Side-chain changes in a nanobody designed against a nucleotidyltransferase domain

The target is a nucleotidyltransferase domain-containing protein from Bacillota: MAETVYTKSELIAVLRDFSREFQIPAVYLFGSYARDEATPESDVDIVIDSRNIHGLLKFERARQYLSSRLGKLIDMISMQAIEDEKDFPYRKSFMLSYLKDRVKIDV

The starting binder is a nanobody: EVQLVESGGGVVQPGGSLRLSCAASGSISSDYLMAWYRQAPGKQRELVALIDEDGDTESADSVKGRFTISRVNAKDTVYLQMNSLRPEDTALYYCYMLQEPGSPVFKYWGQGTLVTVSS

Predicted structure:
Amino acid sequence: MAETVYTKSELIAVLRDFSREFQIPAVYLFGSYARDEATPESDVDIVIDSRNIHGLLKFERARQYLSSRLGKLIDMISMQAIEDEKDFPYRKSFMLSYLKDRVKIDV
Amino acid sequence: EVQLVESGGGVVQPGGSLRLSCAASGSISSDYLMAWYRQAPGKQRELVALIDEDGDTESADSVKGRFTISRVNAKDTVYLQMNSLRPEDTALYYCYMLQEPGSPVFKYWGQGTLVTVSS
């Protein structure tokens, strides 16, 4: 339901299953769920190690899989993309926010 | 930077048709995925249809057979042909573009175009 605010324990369980399905070695939670400030309208914000997910379509399929399981829009970001784009100046504020808030999920 | 401009929304009766357009401009890469999302009042934004750089498409089950996504690469424009419209299709429809898998930088949303299906 769109009105749900998940606990971190509930997210971890879903993220572990997701990690197994798509062979994702690492998942970090960030944003409002990581800060314990989520509302029913909040997206779920994650950074993943996407080494085993290749191409735009397969990445979006993985995102939609997780979105279907949670009934939420997923802001899913790739560790590989972060590294590849590290020299772009407008990325710095995202990086500071992510590094400040992130919670590693034990997958 | 990429800007996405949606158009084609409006009010239509059940069973009717609309065609949405999304024109992309700016620093557009050679490979990108485009999609349509929608958000009805009180609901989360959901995927409607997507089309990748090779022209391969996918659609939500709720719109299969009724909605068709297409693109014209020479114009960097994506279309959503919506047929057999139902009241539950009423929503704000957003264009989305992703230039790199999982990019925190090269992903873009439009401002949305409203579709209302009512008698």

The site centres on a helical stretch of the target, where hydrophobic Leu56, Leu57 and Phe59 lie beside polar Glu60, Arg61, Arg63 and Gln64. It extends across a strand, Asp75 to Ser78, to helical Gln80, Ala81 and Glu85. The binder meets it with framework residues and its three CDR loops. Numbering is sequential along each chain and follows no antibody scheme. All structures and effects here are computed, not measured.

The D56M+P104A variant's affinity is estimated to be higher than that of the starting design. In CDR2, Met56 only grazes target Leu57, as the aspartate did. In CDR3, Pro104 lay against target Ile77 and Phe94, whereas Ala104 meets Gln80 and Ala81. The binder shifts, giving up some contacts but gaining hydrogen bonds from its Glu53 to the target's Leu56 backbone and from its Tyr96 to target Glu60. Removing the rigid proline may permit this, though neither change is tested alone. Both are carried forward.

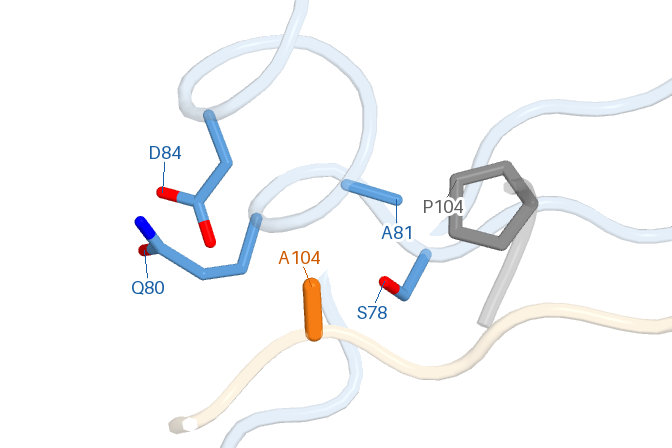
P104A near target Gln80 and Ala81, with the old binder laid onto the new pose; the old side chain is gray, the new one orange and target residues blue. The close-ups each come from a single predicted structure, whose polar contacts are dashed; the description keeps to bonds found in a majority of the models.

Carrying D52E+F106L, the binder is predicted to bind about as well as the best design so far. The longer Glu52 in CDR2 rests against target Leu57, while Leu106 in CDR3 only brushes target Ala81 and Glu85, which the phenylalanine covered. A gain may offset a loss, and neither change is kept.

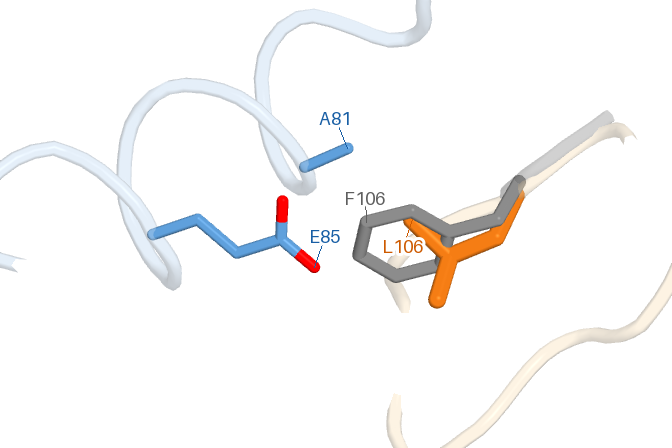
F106L beside target Ala81 and Glu85.

With L50K+Y96R, modelled binding deteriorates sharply versus the best design so far. No reliable pose emerges. Binder Leu50 in CDR2 lay against target Leu57, and Tyr96 in CDR3 hydrogen-bonded to target Glu60 and Arg63. Positive charges beside a leucine and an arginine are plausibly unwelcome.

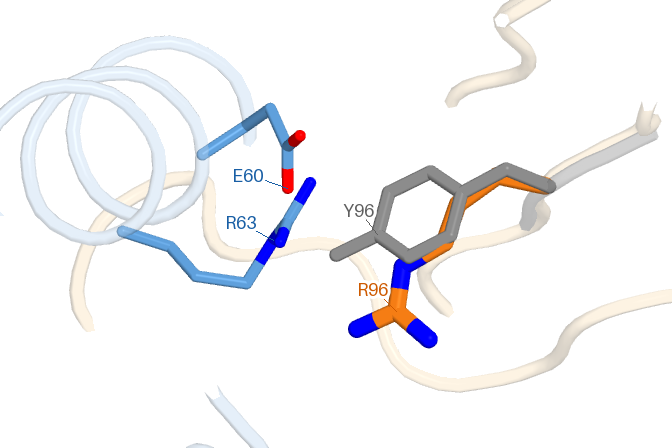
Y96R near target Glu60 and Arg63, with the variant laid onto the earlier pose.

The predicted consequence of Y96F+S103T is weakened binding. Binder Phe96 still touches target Glu60 but, lacking a hydroxyl, loses the hydrogen bonds to Glu60 and Arg63. Thr103 in CDR3 skims target Gln80 as the serine did, so the missing hydroxyl is the likelier cause.

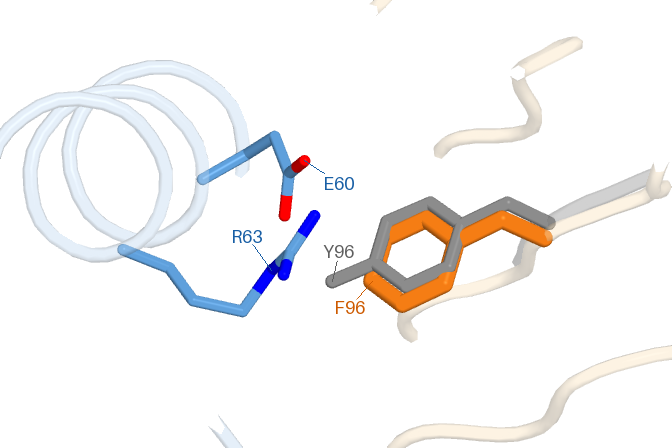
Y96F beside target Glu60 and Arg63.

If Y96L+V105L is made, the binder is expected to bind far worse. It cannot be placed with confidence. Leucine cannot supply binder Tyr96's hydrogen bonds, and the other change may disturb CDR3, where Val105 nestled against target Leu56 and Phe59 with its backbone bonded to Ser78.

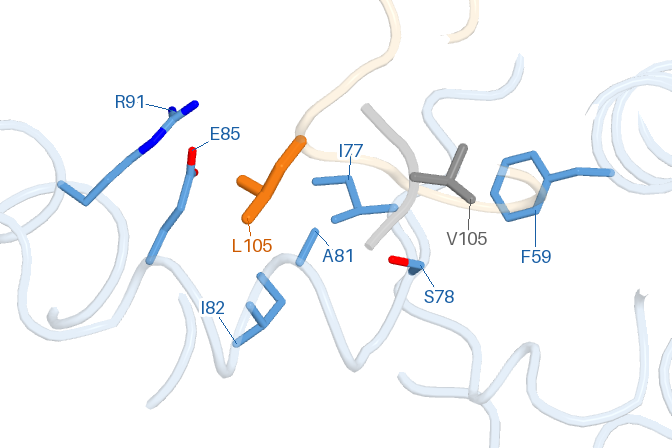
V105L near target Phe59 and Ser78, with the variant laid onto the earlier pose.

The L33V+S103N+F106G variant's affinity is estimated to be far lower than that of the best design so far. Its pose is uncertain. Binder Leu33 in CDR1 covered target Leu56 and Leu57, and Phe106 covered target Ala81 and Glu85. Shrinking both probably removes useful hydrophobic surface, while Asn103 replaces a serine that had little contact.

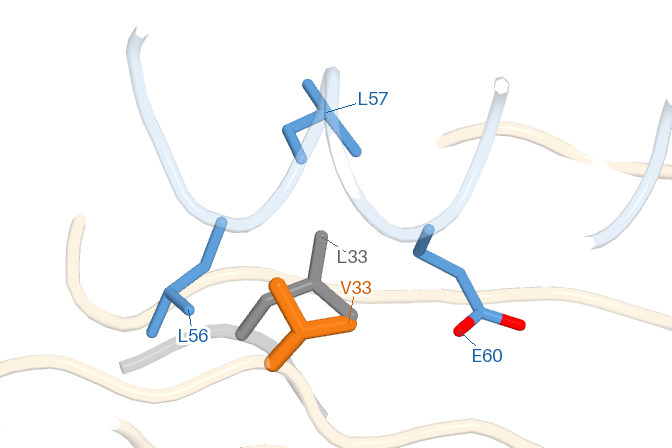
L33V near target Leu56, Leu57 and Glu60.

Carrying Q99N+E100R+V105I, the binder is improved in predicted binding. All three sit in CDR3. Asn99 loses a faint contact with target Leu56, and Arg100 leans on that leucine as the glutamate did. Ile105 retains valine's contacts with target Leu56 and Phe59 and the backbone bond to Ser78. Its extra carbon may fill the space better, but the contacts single out no cause. This becomes the best design so far.

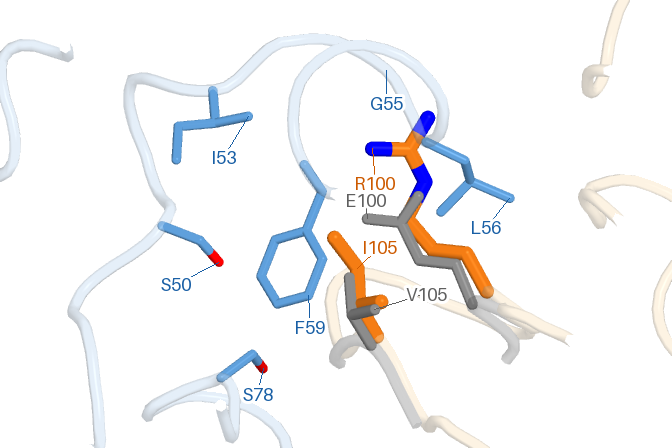
V105I and E100R near target Leu56, Phe59 and Ser78.

With M56Y+F106Y, modelled binding holds steady. Binder Tyr56 reaches target Leu57, where the methionine no longer had lasting contact, and Tyr106 covers target Ala81 and Glu85 like the phenylalanine. Binder Glu53 loses a hydrogen bond to the target's Leu57 backbone. The rings seem tolerated but are not carried forward.

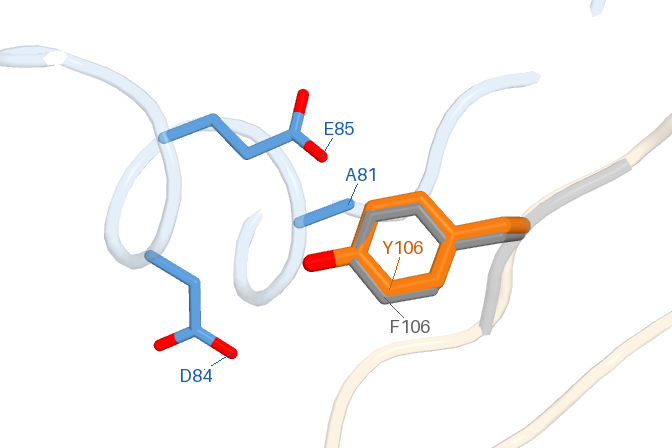
F106Y beside target Ala81, Asp84 and Glu85.

The predicted consequence of Y32G+Y96F is greatly weakened binding. No dependable pose is found. The binder again lacks the hydroxyl that bonded to target Glu60 and Arg63. Its Tyr32 only brushed target Leu56, so any added cost from glycine may come from loosening CDR1.

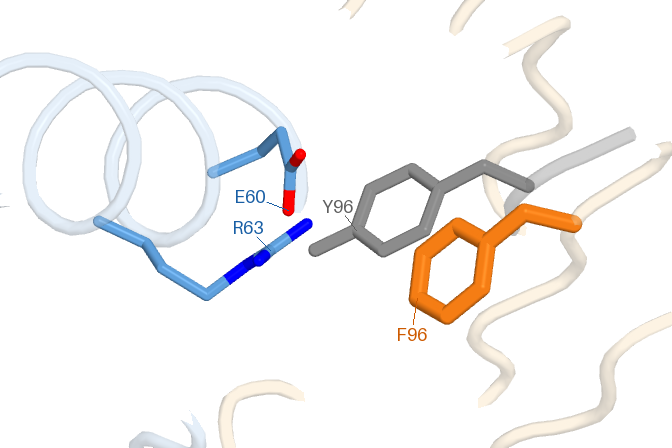
Y96F near target Glu60 and Arg63.

If Y32F+R100Y+S103A is made, the binder is expected to bind much worse. The new side chains make much the same contacts as the old: 32 and 100 with target Leu56, and 103 faintly with Gln80. However, hydrogen bonds vanish between binder Glu53 and the target's Leu57 backbone, and between the binder's Ile105 backbone and target Ser78. The loops may sit less well.

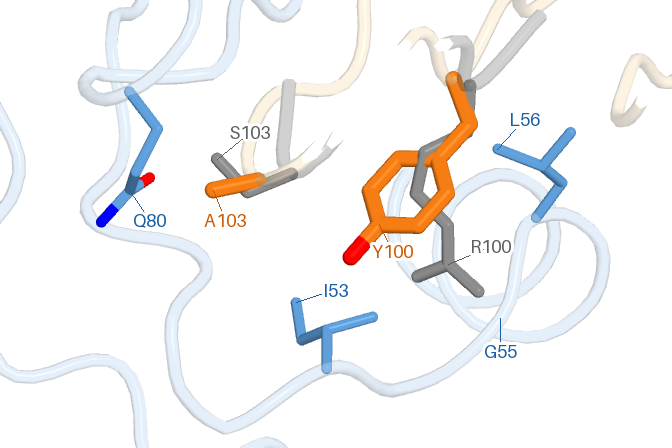
R100Y and S103A near target Leu56 and Gln80.

The D31I+L50W variant's affinity is estimated to be far below that of the best design so far. Ile31 in CDR1 loses a marginal contact with target Leu56, and binder Trp50 only grazes target Leu57, which the leucine met closely. The pose shifts, gaining a backbone bond to target Ser78 but separating binder Leu33, Tyr37 and Glu53 from partners on the helix. Tryptophan may be too bulky here.

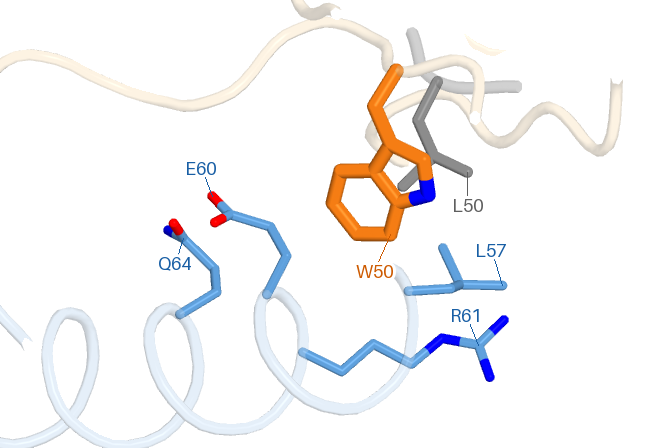
L50W near target Leu57, Glu60, Arg61 and Gln64.

Carrying E58V+L98I+S103G, the binder is severely impaired in predicted binding. Valine cannot form the salt bridge that Glu58 in CDR2 made with target Arg61. In CDR3, Leu98 touched target Leu56, Phe59 and Glu60, but isoleucine, which branches nearer the backbone, reaches only Leu56. Either loss could matter, while Gly103 stays marginally in touch with target Gln80.

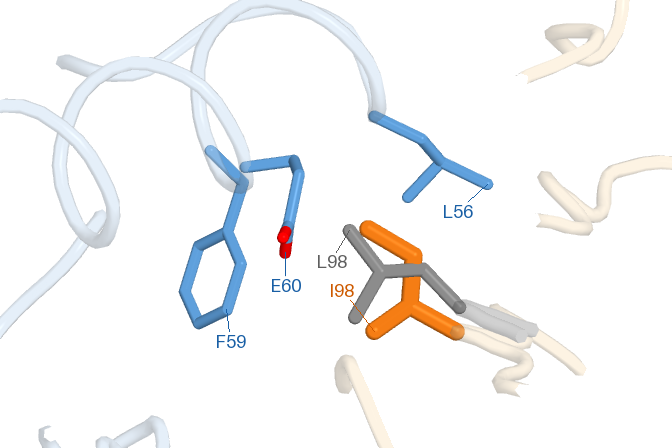
L98I beside target Leu56, Phe59 and Glu60.

With E58R+Y96H, modelled binding deteriorates greatly. The binder adopts a different pose in which neither new residue stays in contact. Binder Arg58 would put like charge opposite target Arg61, and His96 may be too short to bridge target Glu60 and Arg63.

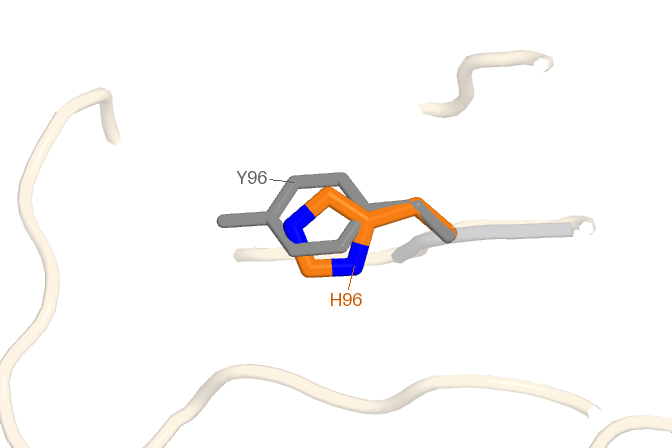
Y96H with the old binder laid onto the new pose, and no target residue near enough to draw.

The predicted consequence of L50Y+S103G is much weaker binding. Binder Tyr50 keeps contact with target Leu57 and adds a hydrogen bond to Arg61, while Gly103 loses the light touch on target Gln80. These contacts do not explain the drop; ring bulk or a more flexible CDR3 might.

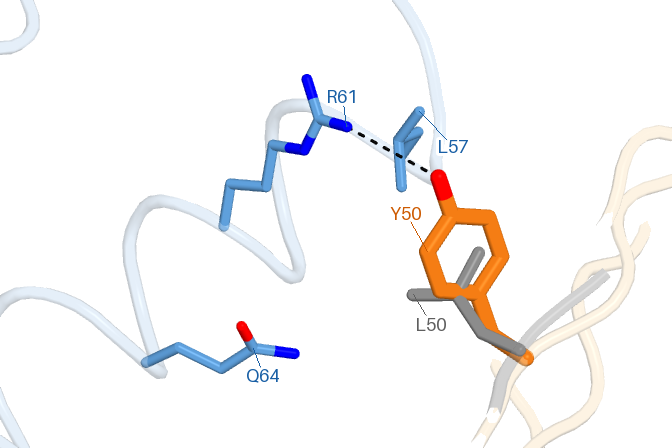
L50Y beside target Leu57, Arg61 and Gln64.

If D31V+I105N+K107Y is made, the binder is expected to bind worse. Binder Val31 skims target Leu56 as before. Polar Asn105 gives up isoleucine's contacts with target Leu56, Phe59 and Ser78. Tyr107 in CDR3 spreads along target Asp75, Met76 and Ile77 but forfeits lysine's salt bridge to Asp75. The added contact apparently fails to repay these losses.

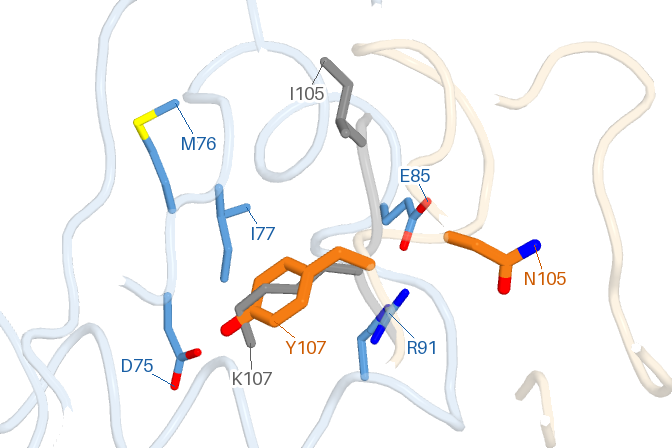
I105N and K107Y near target Asp75, Met76 and Ile77, with the old binder laid onto the new pose.

The Y32L+L33F+Y96I variant's affinity is estimated to be much lower than that of the best design so far. No trustworthy pose results. Binder Ile96 cannot hydrogen-bond to target Glu60 or Arg63, and the two CDR1 changes may spoil the fit against target Leu56 and Leu57.

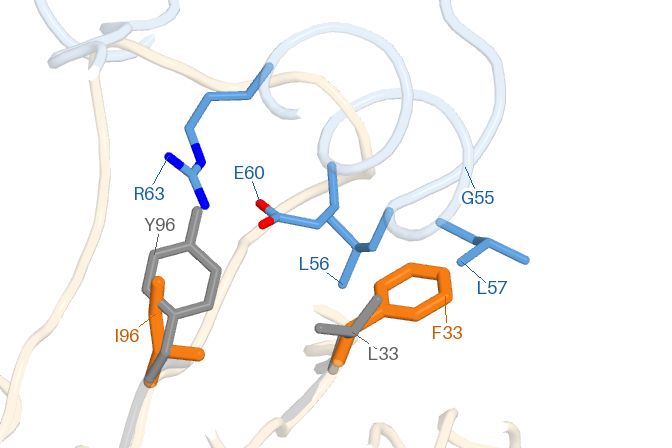
L33F and Y96I near target Leu56, Leu57, Glu60 and Arg63, with the variant laid onto the earlier pose.

Carrying L50A+R100I+A104V, the binder is heavily impaired in predicted binding. Its placement is unresolved, so any cause is tentative. Binder Ala50 may fall short of target Leu57, while branched Ile100 and Val104 may crowd CDR3 where it met target Leu56, Gln80 and Ala81.

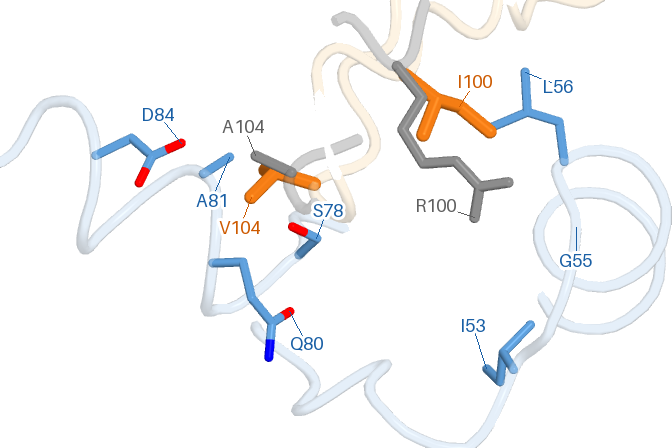
A104V and R100I near target Leu56, Gln80 and Ala81, with the variant laid onto the earlier pose.

With L33Y+I105F+K107G, modelled binding deteriorates steeply. Both rings widen their contacts, binder Tyr33 to target Glu60 and Phe105 to target Ser50 and Ser78. Yet Gly107 abandons the salt bridge to target Asp75, and binder Tyr96 loses its bond to target Arg63. Larger side chains may touch more while displacing well-matched polar pairs.

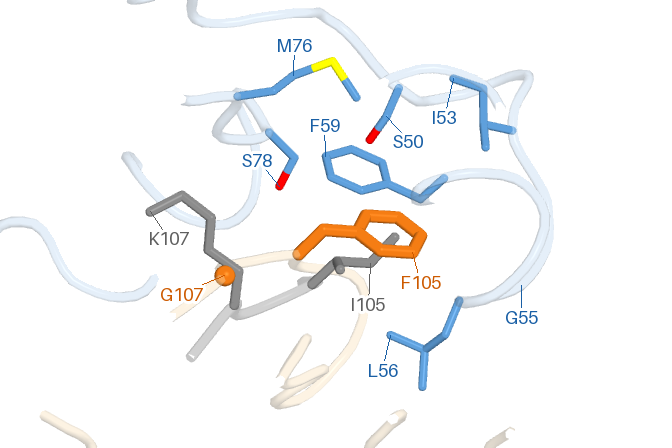
I105F and K107G near target Ser50, Leu56, Phe59 and Ser78.

The best design overall carries D56M+Q99N+E100R+P104A+V105I: EVQLVESGGGVVQPGGSLRLSCAASGSISSDYLMAWYRQAPGKQRELVALIDEDGMTESADSVKGRFTISRVNAKDTVYLQMNSLRPEDTALYYCYMLNRPGSAIFKYWGQGTLVTVSS

It is predicted to bind far better than the starting design, with moderate confidence in the modelled interface.

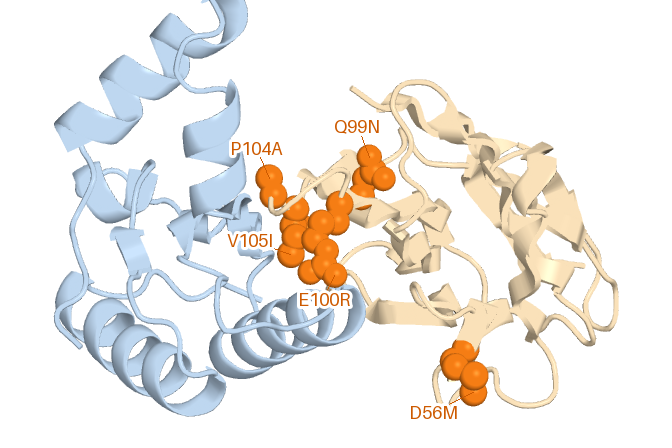
The final complex, with the target pale blue, the binder pale orange and side chains that differ from the start as orange spheres.

Because changes always come in groups, the lessons for individual positions are inferences. The predictions favor medium-sized aliphatic side chains over the target's Leu56, Leu57 and Phe59: binder Leu33, Leu50 and Leu98, with isoleucine or valine at 105. Around these they favor matched polar partners: binder Tyr96 and framework Tyr37 at target Glu60 and Arg63, Glu58 opposite target Arg61, Lys107 opposite target Asp75, and Glu53 at the target's Leu56 backbone. In CDR3, they favor a small alanine at 104 and a backbone bond from 105 to target Ser78, while 106 accepts phenylalanine, tyrosine or leucine.

The predictions weigh against removing the hydroxyl of binder Tyr96, breaking either salt bridge, or putting rings, charges or smaller side chains in place of binder Leu33 and Leu50. Even the lightly touching binder Tyr32 and Ser103 deserve caution, since every variant that changes them fares worse in the models.